Target, regulator of microtubule dynamics protein 1 from Rhodothermus (possibly a single domain): MRSGKSRLLIVALWLLGAKVGWAQDGLWLAHVDSLWQQGAFEEALALLDDSLQRNPNAAELLWRRSRLRVELGLRARDKERRRGLYRLGLEDARAAIAADSLNSRAYVAAAIAAGRLALVSGPRAKVELARQIRAYIDRALALDPNDDIAYHLRGRWRYEVATLSFFERTLVRLIYGGLPDASLEEAAEDFRRALALRERVVHHLELGRTLLRLGDREGAIHELERALALPPTEPDDTTYQAEARRLLARIR

Starting nanobody, numbered sequentially along the chain: QVQLQESGGGLVQAGGSLRLSCAASGRTDSIVAMGWFRQAPGKEREFVATILLDGDIAYYTDSVKGRFTISRDNAKNTVYLQMNSLKPDDTAVYYCAAFDDGDDEDSFLSFLVYWGQGTQVTVSS

A model of the two together, with the target as the first chain:
Amino acid sequence: MRSGKSRLLIVALWLLGAKVGWAQDGLWLAHVDSLWQQGAFEEALALLDDSLQRNPNAAELLWRRSRLRVELGLRARDKERRRGLYRLGLEDARAAIAADSLNSRAYVAAAIAAGRLALVSGPRAKVELARQIRAYIDRALALDPNDDIAYHLRGRWRYEVATLSFFERTLVRLIYGGLPDASLEEAAEDFRRALALRERVVHHLELGRTLLRLGDREGAIHELERALALPPTEPDDTTYQAEARRLLARIR
Amino acid sequence: QVQLQESGGGLVQAGGSLRLSCAASGRTDSIVAMGWFRQAPGKEREFVATILLDGDIAYYTDSVKGRFTISRDNAKNTVYLQMNSLKPDDTAVYYCAAFDDGDDEDSFLSFLVYWGQGTQVTVSS
Repeated sequence: MRSGKSRLLIVALWLLGAKVGWAQDGLWLAHVDSLWQQGAFEEALALLDDSLQRNPNAAELLWRRSRLRVELGLRARDKERRRGLYRLGLEDARAAIAADSLNSRAYVAAAIAAGRLALVSGPRAKVELARQIRAYIDRALALDPNDDIAYHLRGRWRYEVATLSFFERTLVRLIYGGLPDASLEEAAEDFRRALALRERVVHHLELGRTLLRLGDREGAIHELERALALPPTEPDDTTYQAEARRLLARIR
Repeated sequence: QVQLQESGGGLVQAGGSLRLSCAASGRTDSIVAMGWFRQAPGKEREFVATILLDGDIAYYTDSVKGRFTISRDNAKNTVYLQMNSLKPDDTAVYYCAAFDDGDDEDSFLSFLVYWGQGTQVTVSS
């Protein structure tokens, strides 16, 4: 009953646009975010699609649709559907940046979508996306230095660059002149900053993974056990916890 | 799984030429680049040449530019390294490599890399 009343109110006020005041827009966006937290991605997407038909340049809707499309892509079994959803997610995030270049969440969404698209892209696209990811992250942190997700994304970027093999570094350098240097120590610091801002399963998982690569076996076990001890309250937490179990099994 | 077979190595006098071949077999649909690396005794393996299969774009290390040419056979999964004006410093084991954009679920910058067993090139003065 509450969601039905909220949807009717939100739809009516949405038709009136920005004239109705930020509190009612905030309530509608909070409803969309609640659907996200519940894993109701298709319902949240339908609401965003409907609203974006009427207001196609709303940055707050576009970066949210970007994130939803990425989540649907993570759940897609078909590789071409997955790639398509990641590409659409990146397009939405870029449109959000174009609509509001001061929106830190739009840059975070762009970095997430670009990172996922790189996973399913060839070498030229991977390197190009990796440069864009770093630029998006740096802009997000300049706009909001208290964003735990932005620090996490920089930690992942640094981890990926620091763990390139000699031959992968050679290919990256030859195709596009290389990437900025990074170290596993810098990646670990970023994950610690993310944890200091907000404790999440994924922050503990990636700090644990990074400490293992650094040879800090006890630190890695501690962080992976912390990832497993948290209640899985976010939609991907059980997936991250499964990975933490796999890593622990290899260590022990 | 991709298997790489090198051929064409051997002994040659300085100033001579050799042509290396590398044939890829197995699951080759996702190979995105192929190339040649070399390792001289007591040294680390170093890059020589690569060809990106999208557009047949070639890259070379500086010491071989103008002397070496990488190419591929359009009808086969085979790359060639034409080595002209060979120098004693070119003496090494030459390895073929294939770069696959396959299922790397955890890394957005890594590739699967397949290696051949190597072929000896010896350039006498």

The site was largely helical. Nanobody framework and CDR2 residues covered target F167, T170, L174 and I175, while CDR3 reached P123, K126, A130, W157 and E160. All structures and binding outcomes here were computed, not measured.

## Step 1: L52M and F108Y

With L52M and F108Y, predicted binding was about the same, and the starting design remained the running best. In CDR2, M52 settled against target I175. In CDR3, Y108 kept most of the phenylalanine's contacts, losing target A130 but adding a backbone hydrogen bond to E160.

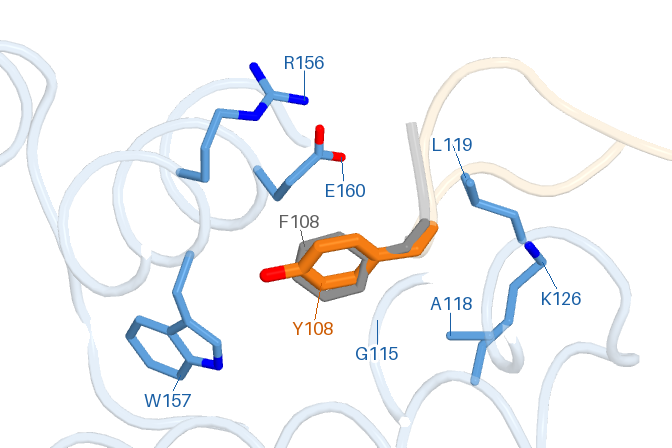
F108Y near target L119, W157 and E160, with the old side chain gray, the new one orange and target residues blue. Only one of the repeated predictions is pictured each time, with dashes for its possible hydrogen bonds; the text goes by what most predictions agree on, which may be fewer bonds.

## Step 2: F99L and F108M

The CDR3 mutations F99L and F108M gave a new running best, predicted to bind more tightly. L99 retained target L171 and added P123 and Y176, whereas M108 kept only W157 and E160. Nonaromatic side chains may have fitted better, but neither mutation was tested alone.

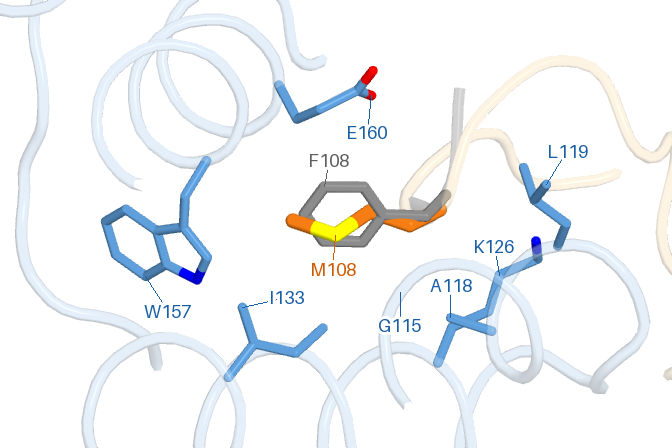
F108M near target I133, W157 and E160.

## Step 3: D103S and S110G

D103S and S110G, both in CDR3, left predicted binding essentially unchanged and were not kept. S103 replaced a salt bridge to target K79 with a hydrogen bond, suggesting the charge was dispensable. Binder position 110 only grazed the target in either form.

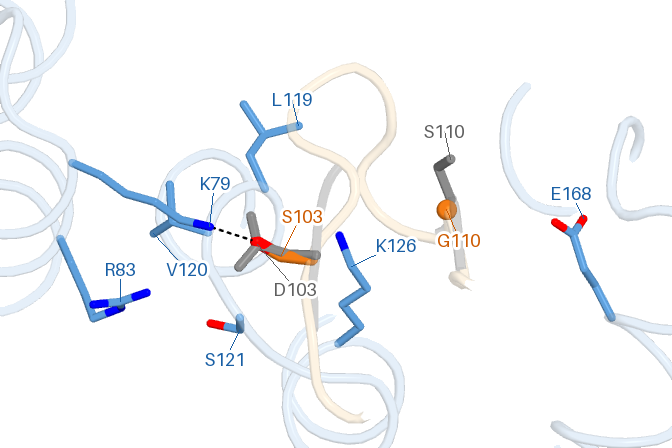
D103S and S110G with target K79, V120 and K126.

## Step 4: D103S and S107N

Pairing D103S with S107N also made little predicted difference, so the running best stood. This time S103 hydrogen-bonded to target K126 and the L119 backbone. N107 exchanged the serine's hydrogen bond to target E160 for one to R156, possibly an even trade.

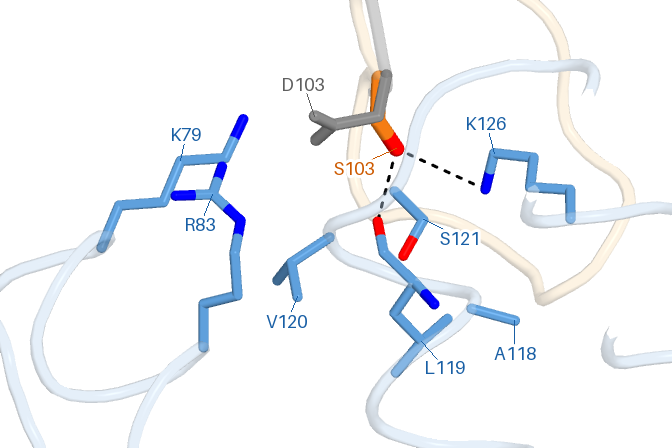
D103S near target K79, L119 and K126.

## Step 5: A33V and V113N

The design carrying A33V and V113N was predicted to bind more tightly and became the running best. In a shifted pose, CDR1 V33 packed against target P123, F167 and L171, where alanine had made no steady contact. CDR3 N113 gave up target F167 for hydrogen bonds to S165 and E168. Either the added nonpolar packing or the polar pairing could have helped.

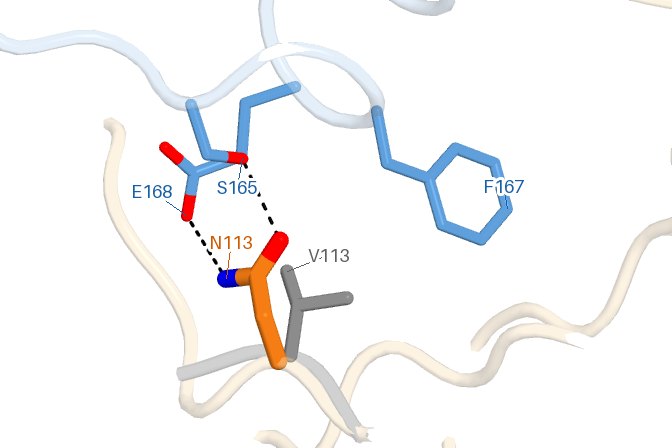
V113N near target S165, F167 and E168, with the old binder laid onto the new pose.

## Step 6: D106Y and N113R

Predicted binding was much weaker with D106Y and N113R, which were discarded. In CDR3, Y106 kept a backbone hydrogen bond to target R156 but lost the salt bridge to R116. R113 lost the hydrogen bonds to target S165 and E168, perhaps because arginine was too long for that geometry.

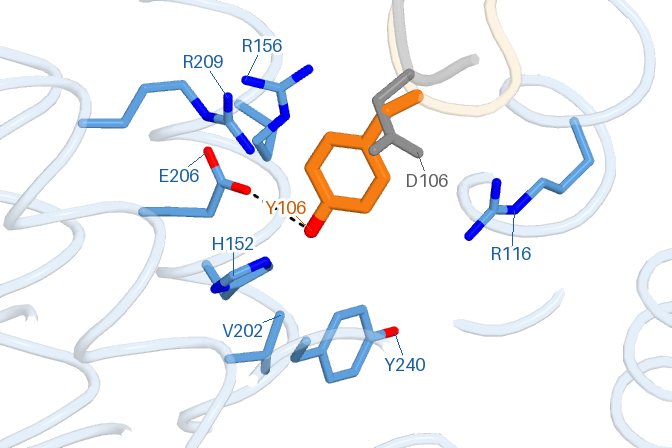
D106Y near target R116, R156 and R209.

## Step 7: L99F and F111W

L99F with F111W was predicted to bind much more weakly and was rejected. In the running best, L99 lay against target F167, E168 and L171; phenylalanine lost E168. CDR3 W111 added target L171, but binder V33 lost F167, so the larger rings together may have crowded this patch.

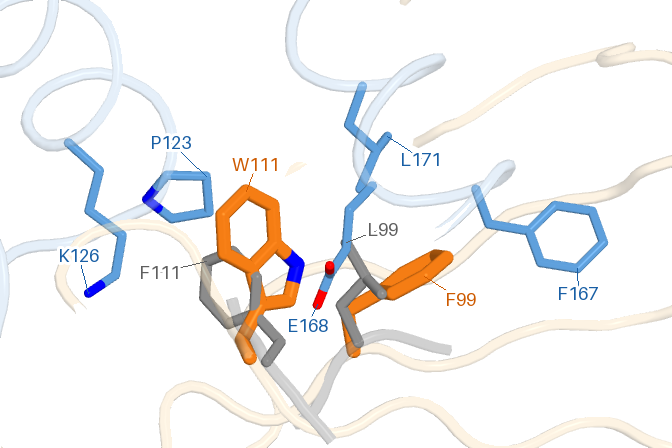
L99F and F111W with target P123, F167, E168 and L171.

## Step 8: M34I and M108W

M34I and M108W produced no appreciable change in predicted binding and were set aside. CDR1 position 34 remained peripheral. W108 lost target A130 but reached G115, L119, L153 and R156, suggesting room for bulk there without an evident reward.

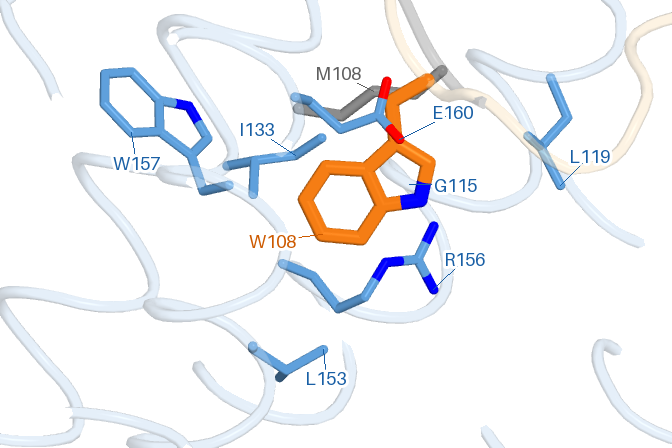
M108W near target L119, L153 and W157.

## Step 9: Y59V and L99I

Y59V and L99I yielded a design predicted to bind much more weakly, and neither was kept. In CDR2, Y59 had hydrogen-bonded to target R124 and rested on L174; valine, lacking the hydroxyl and the reach, contacted I175 instead. I99 lost target E168.

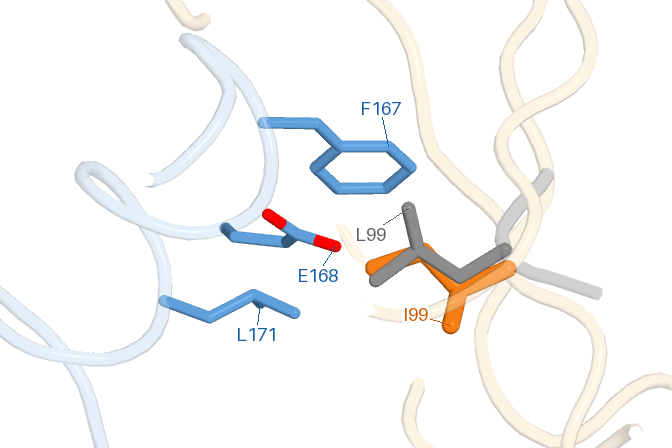
L99I near target F167, E168 and L171.

## Step 10: Y59R and L99F

Y59R combined with L99F also weakened predicted binding sharply, leaving the running best in place. R59 lost the hydrogen bond to target R124, a like-charged residue, and only brushed L174. F99 gained target P123 and Y176 but lost E168, and may have displaced binder V33, which lost P123 and F167.

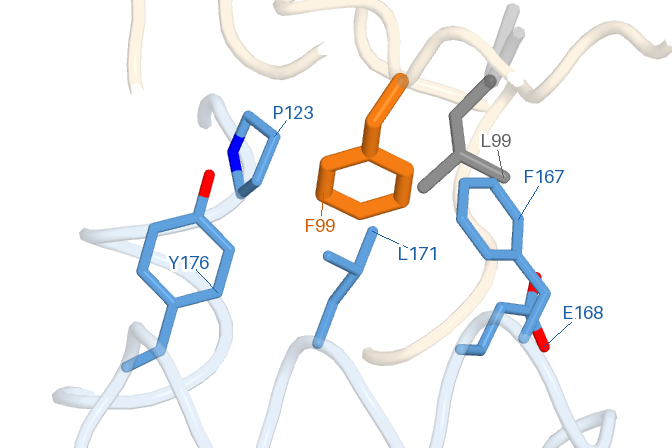
L99F near target P123, F167 and Y176.

## Step 11: I57L and A98S

The I57L and A98S variant was predicted to bind about as tightly as the running best and did not replace it. CDR2 position 57 still packed against target R124, and CDR3 position 98 stayed at the fringe of F167.

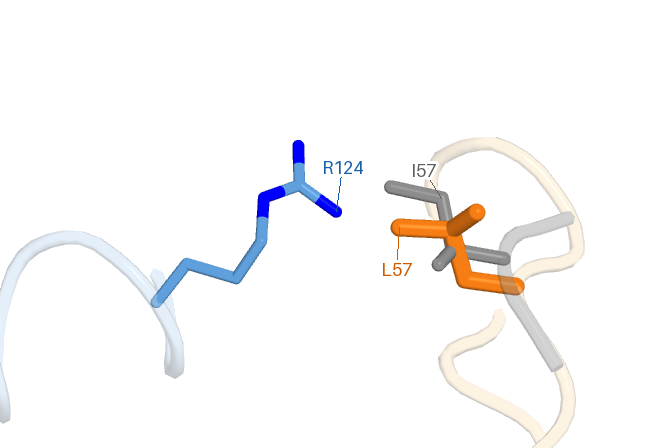
I57L beside target R124.

## Step 12: V32W and Y59W

With V32W and Y59W, the nanobody was predicted to bind more weakly, and both were dropped. CDR1 W32 kept target P123 and added L171, while binder V33 lost P123. W59 moved from target L174 to I175 and, like valine and arginine, lost the R124 hydrogen bond. That shared loss suggested a role for the tyrosine hydroxyl, although each replacement had an accompanying mutation.

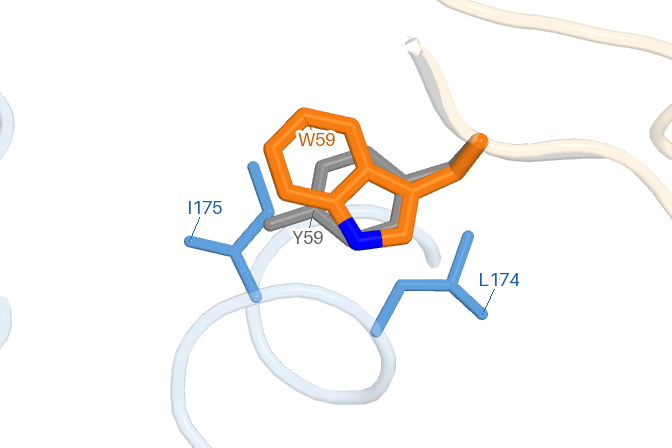
Y59W near target L174 and I175, with the old binder laid onto the new pose.

## Step 13: E105I and F111W

E105I and F111W made a new running best, predicted to bind more tightly. CDR3 position 105 scarcely met target L119 before or after, so contacts did not explain any contribution from it. W111 lost a backbone hydrogen bond to target E168 but extended its packing to L171. Its success here pointed to L99F, or the combination, as the likely problem in step 7.

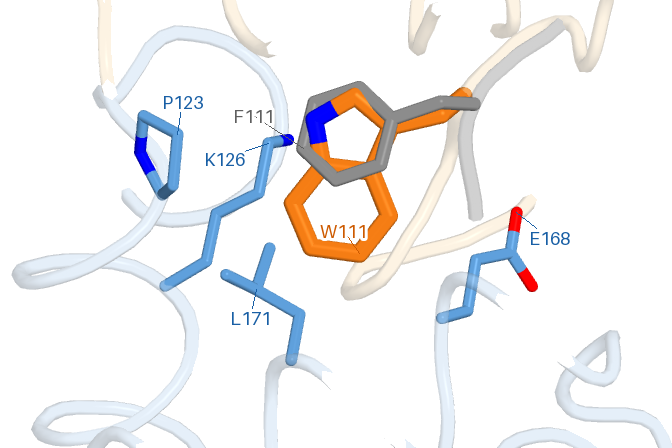
F111W near target P123, K126, E168 and L171.

## Step 14: L109R and S110K

Introducing L109R and S110K weakened predicted binding, so neither was retained. CDR3 L109 had packed against target K126, A130 and L164, whereas arginine made no steady contact, probably because its charge suited this largely nonpolar patch poorly. The pose shifted: K110 reached target E160, but binder S107 lost its hydrogen bond there, and binder M108 lost A130 and W157.

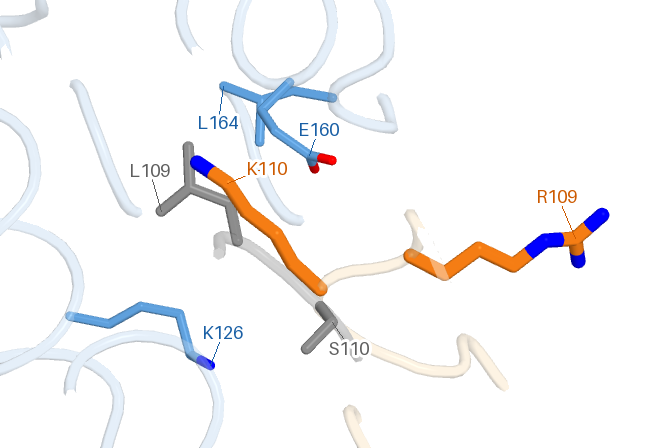
L109R and S110K with target K126, E160 and L164, with the old binder laid onto the new pose.

## Step 15: L99A and S107N

L99A with S107N was predicted to bind much more weakly and was not adopted. A99 kept target F167 but lost E168, and N107 lost the hydrogen bond to target E160. Since S107N had been tolerated in step 4, albeit in another background, the loss of leucine was the likelier cause.

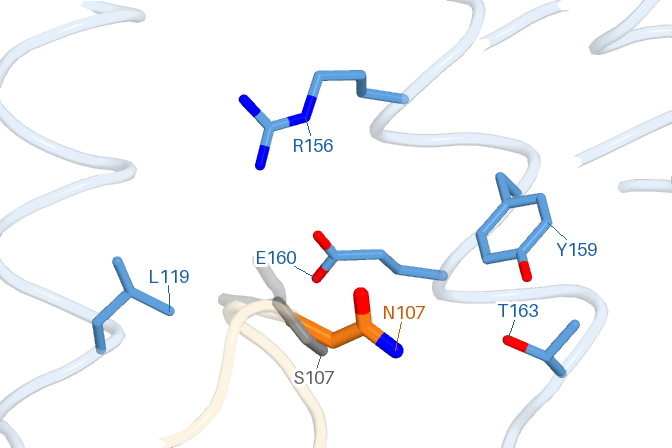
S107N near target R156 and E160.

## Final design

The overall best came from step 13. It carried A33V, F99L, E105I, F108M, F111W and V113N, had a confidently modelled interface and was predicted to bind much more tightly than the starting design.

Final sequence: QVQLQESGGGLVQAGGSLRLSCAASGRTDSIVVMGWFRQAPGKEREFVATILLDGDIAYYTDSVKGRFTISRDNAKNTVYLQMNSLKPDDTAVYYCAALDDGDDIDSMLSWLNYWGQGTQVTVSS

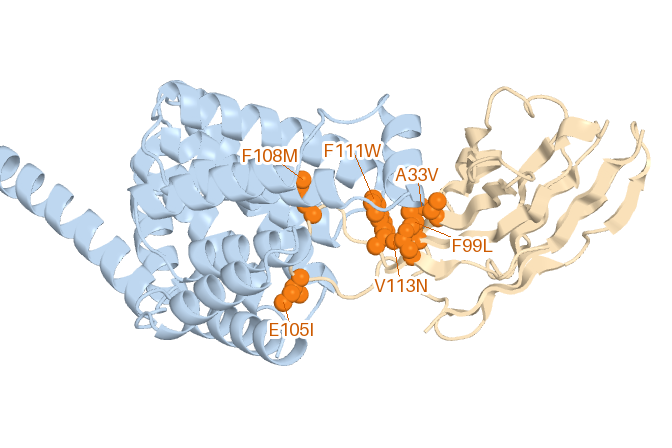
The final complex, with the target pale blue, the binder pale orange and side chains that differ from the start as orange spheres.

The predictions favored well-fitted hydrophobic side chains over target P123, F167 and L171, supplied by binder V33, L99 and W111, with framework F37 and F47 covering F166, T170 and L174. They also favored leucine at binder 109 against target A130 and L164, and methionine or tryptophan at binder 108 against W157. Around this packing, the preferred hydrogen bonds joined binder Y59 to target R124, S107 to E160, and N113 to S165 and E168.

Because mutations came in pairs, individual assignments remained inferences. On that basis, the predictions argued against replacing binder Y59, exchanging L99 for phenylalanine, isoleucine or alanine, and placing arginine at binder 109 or 113.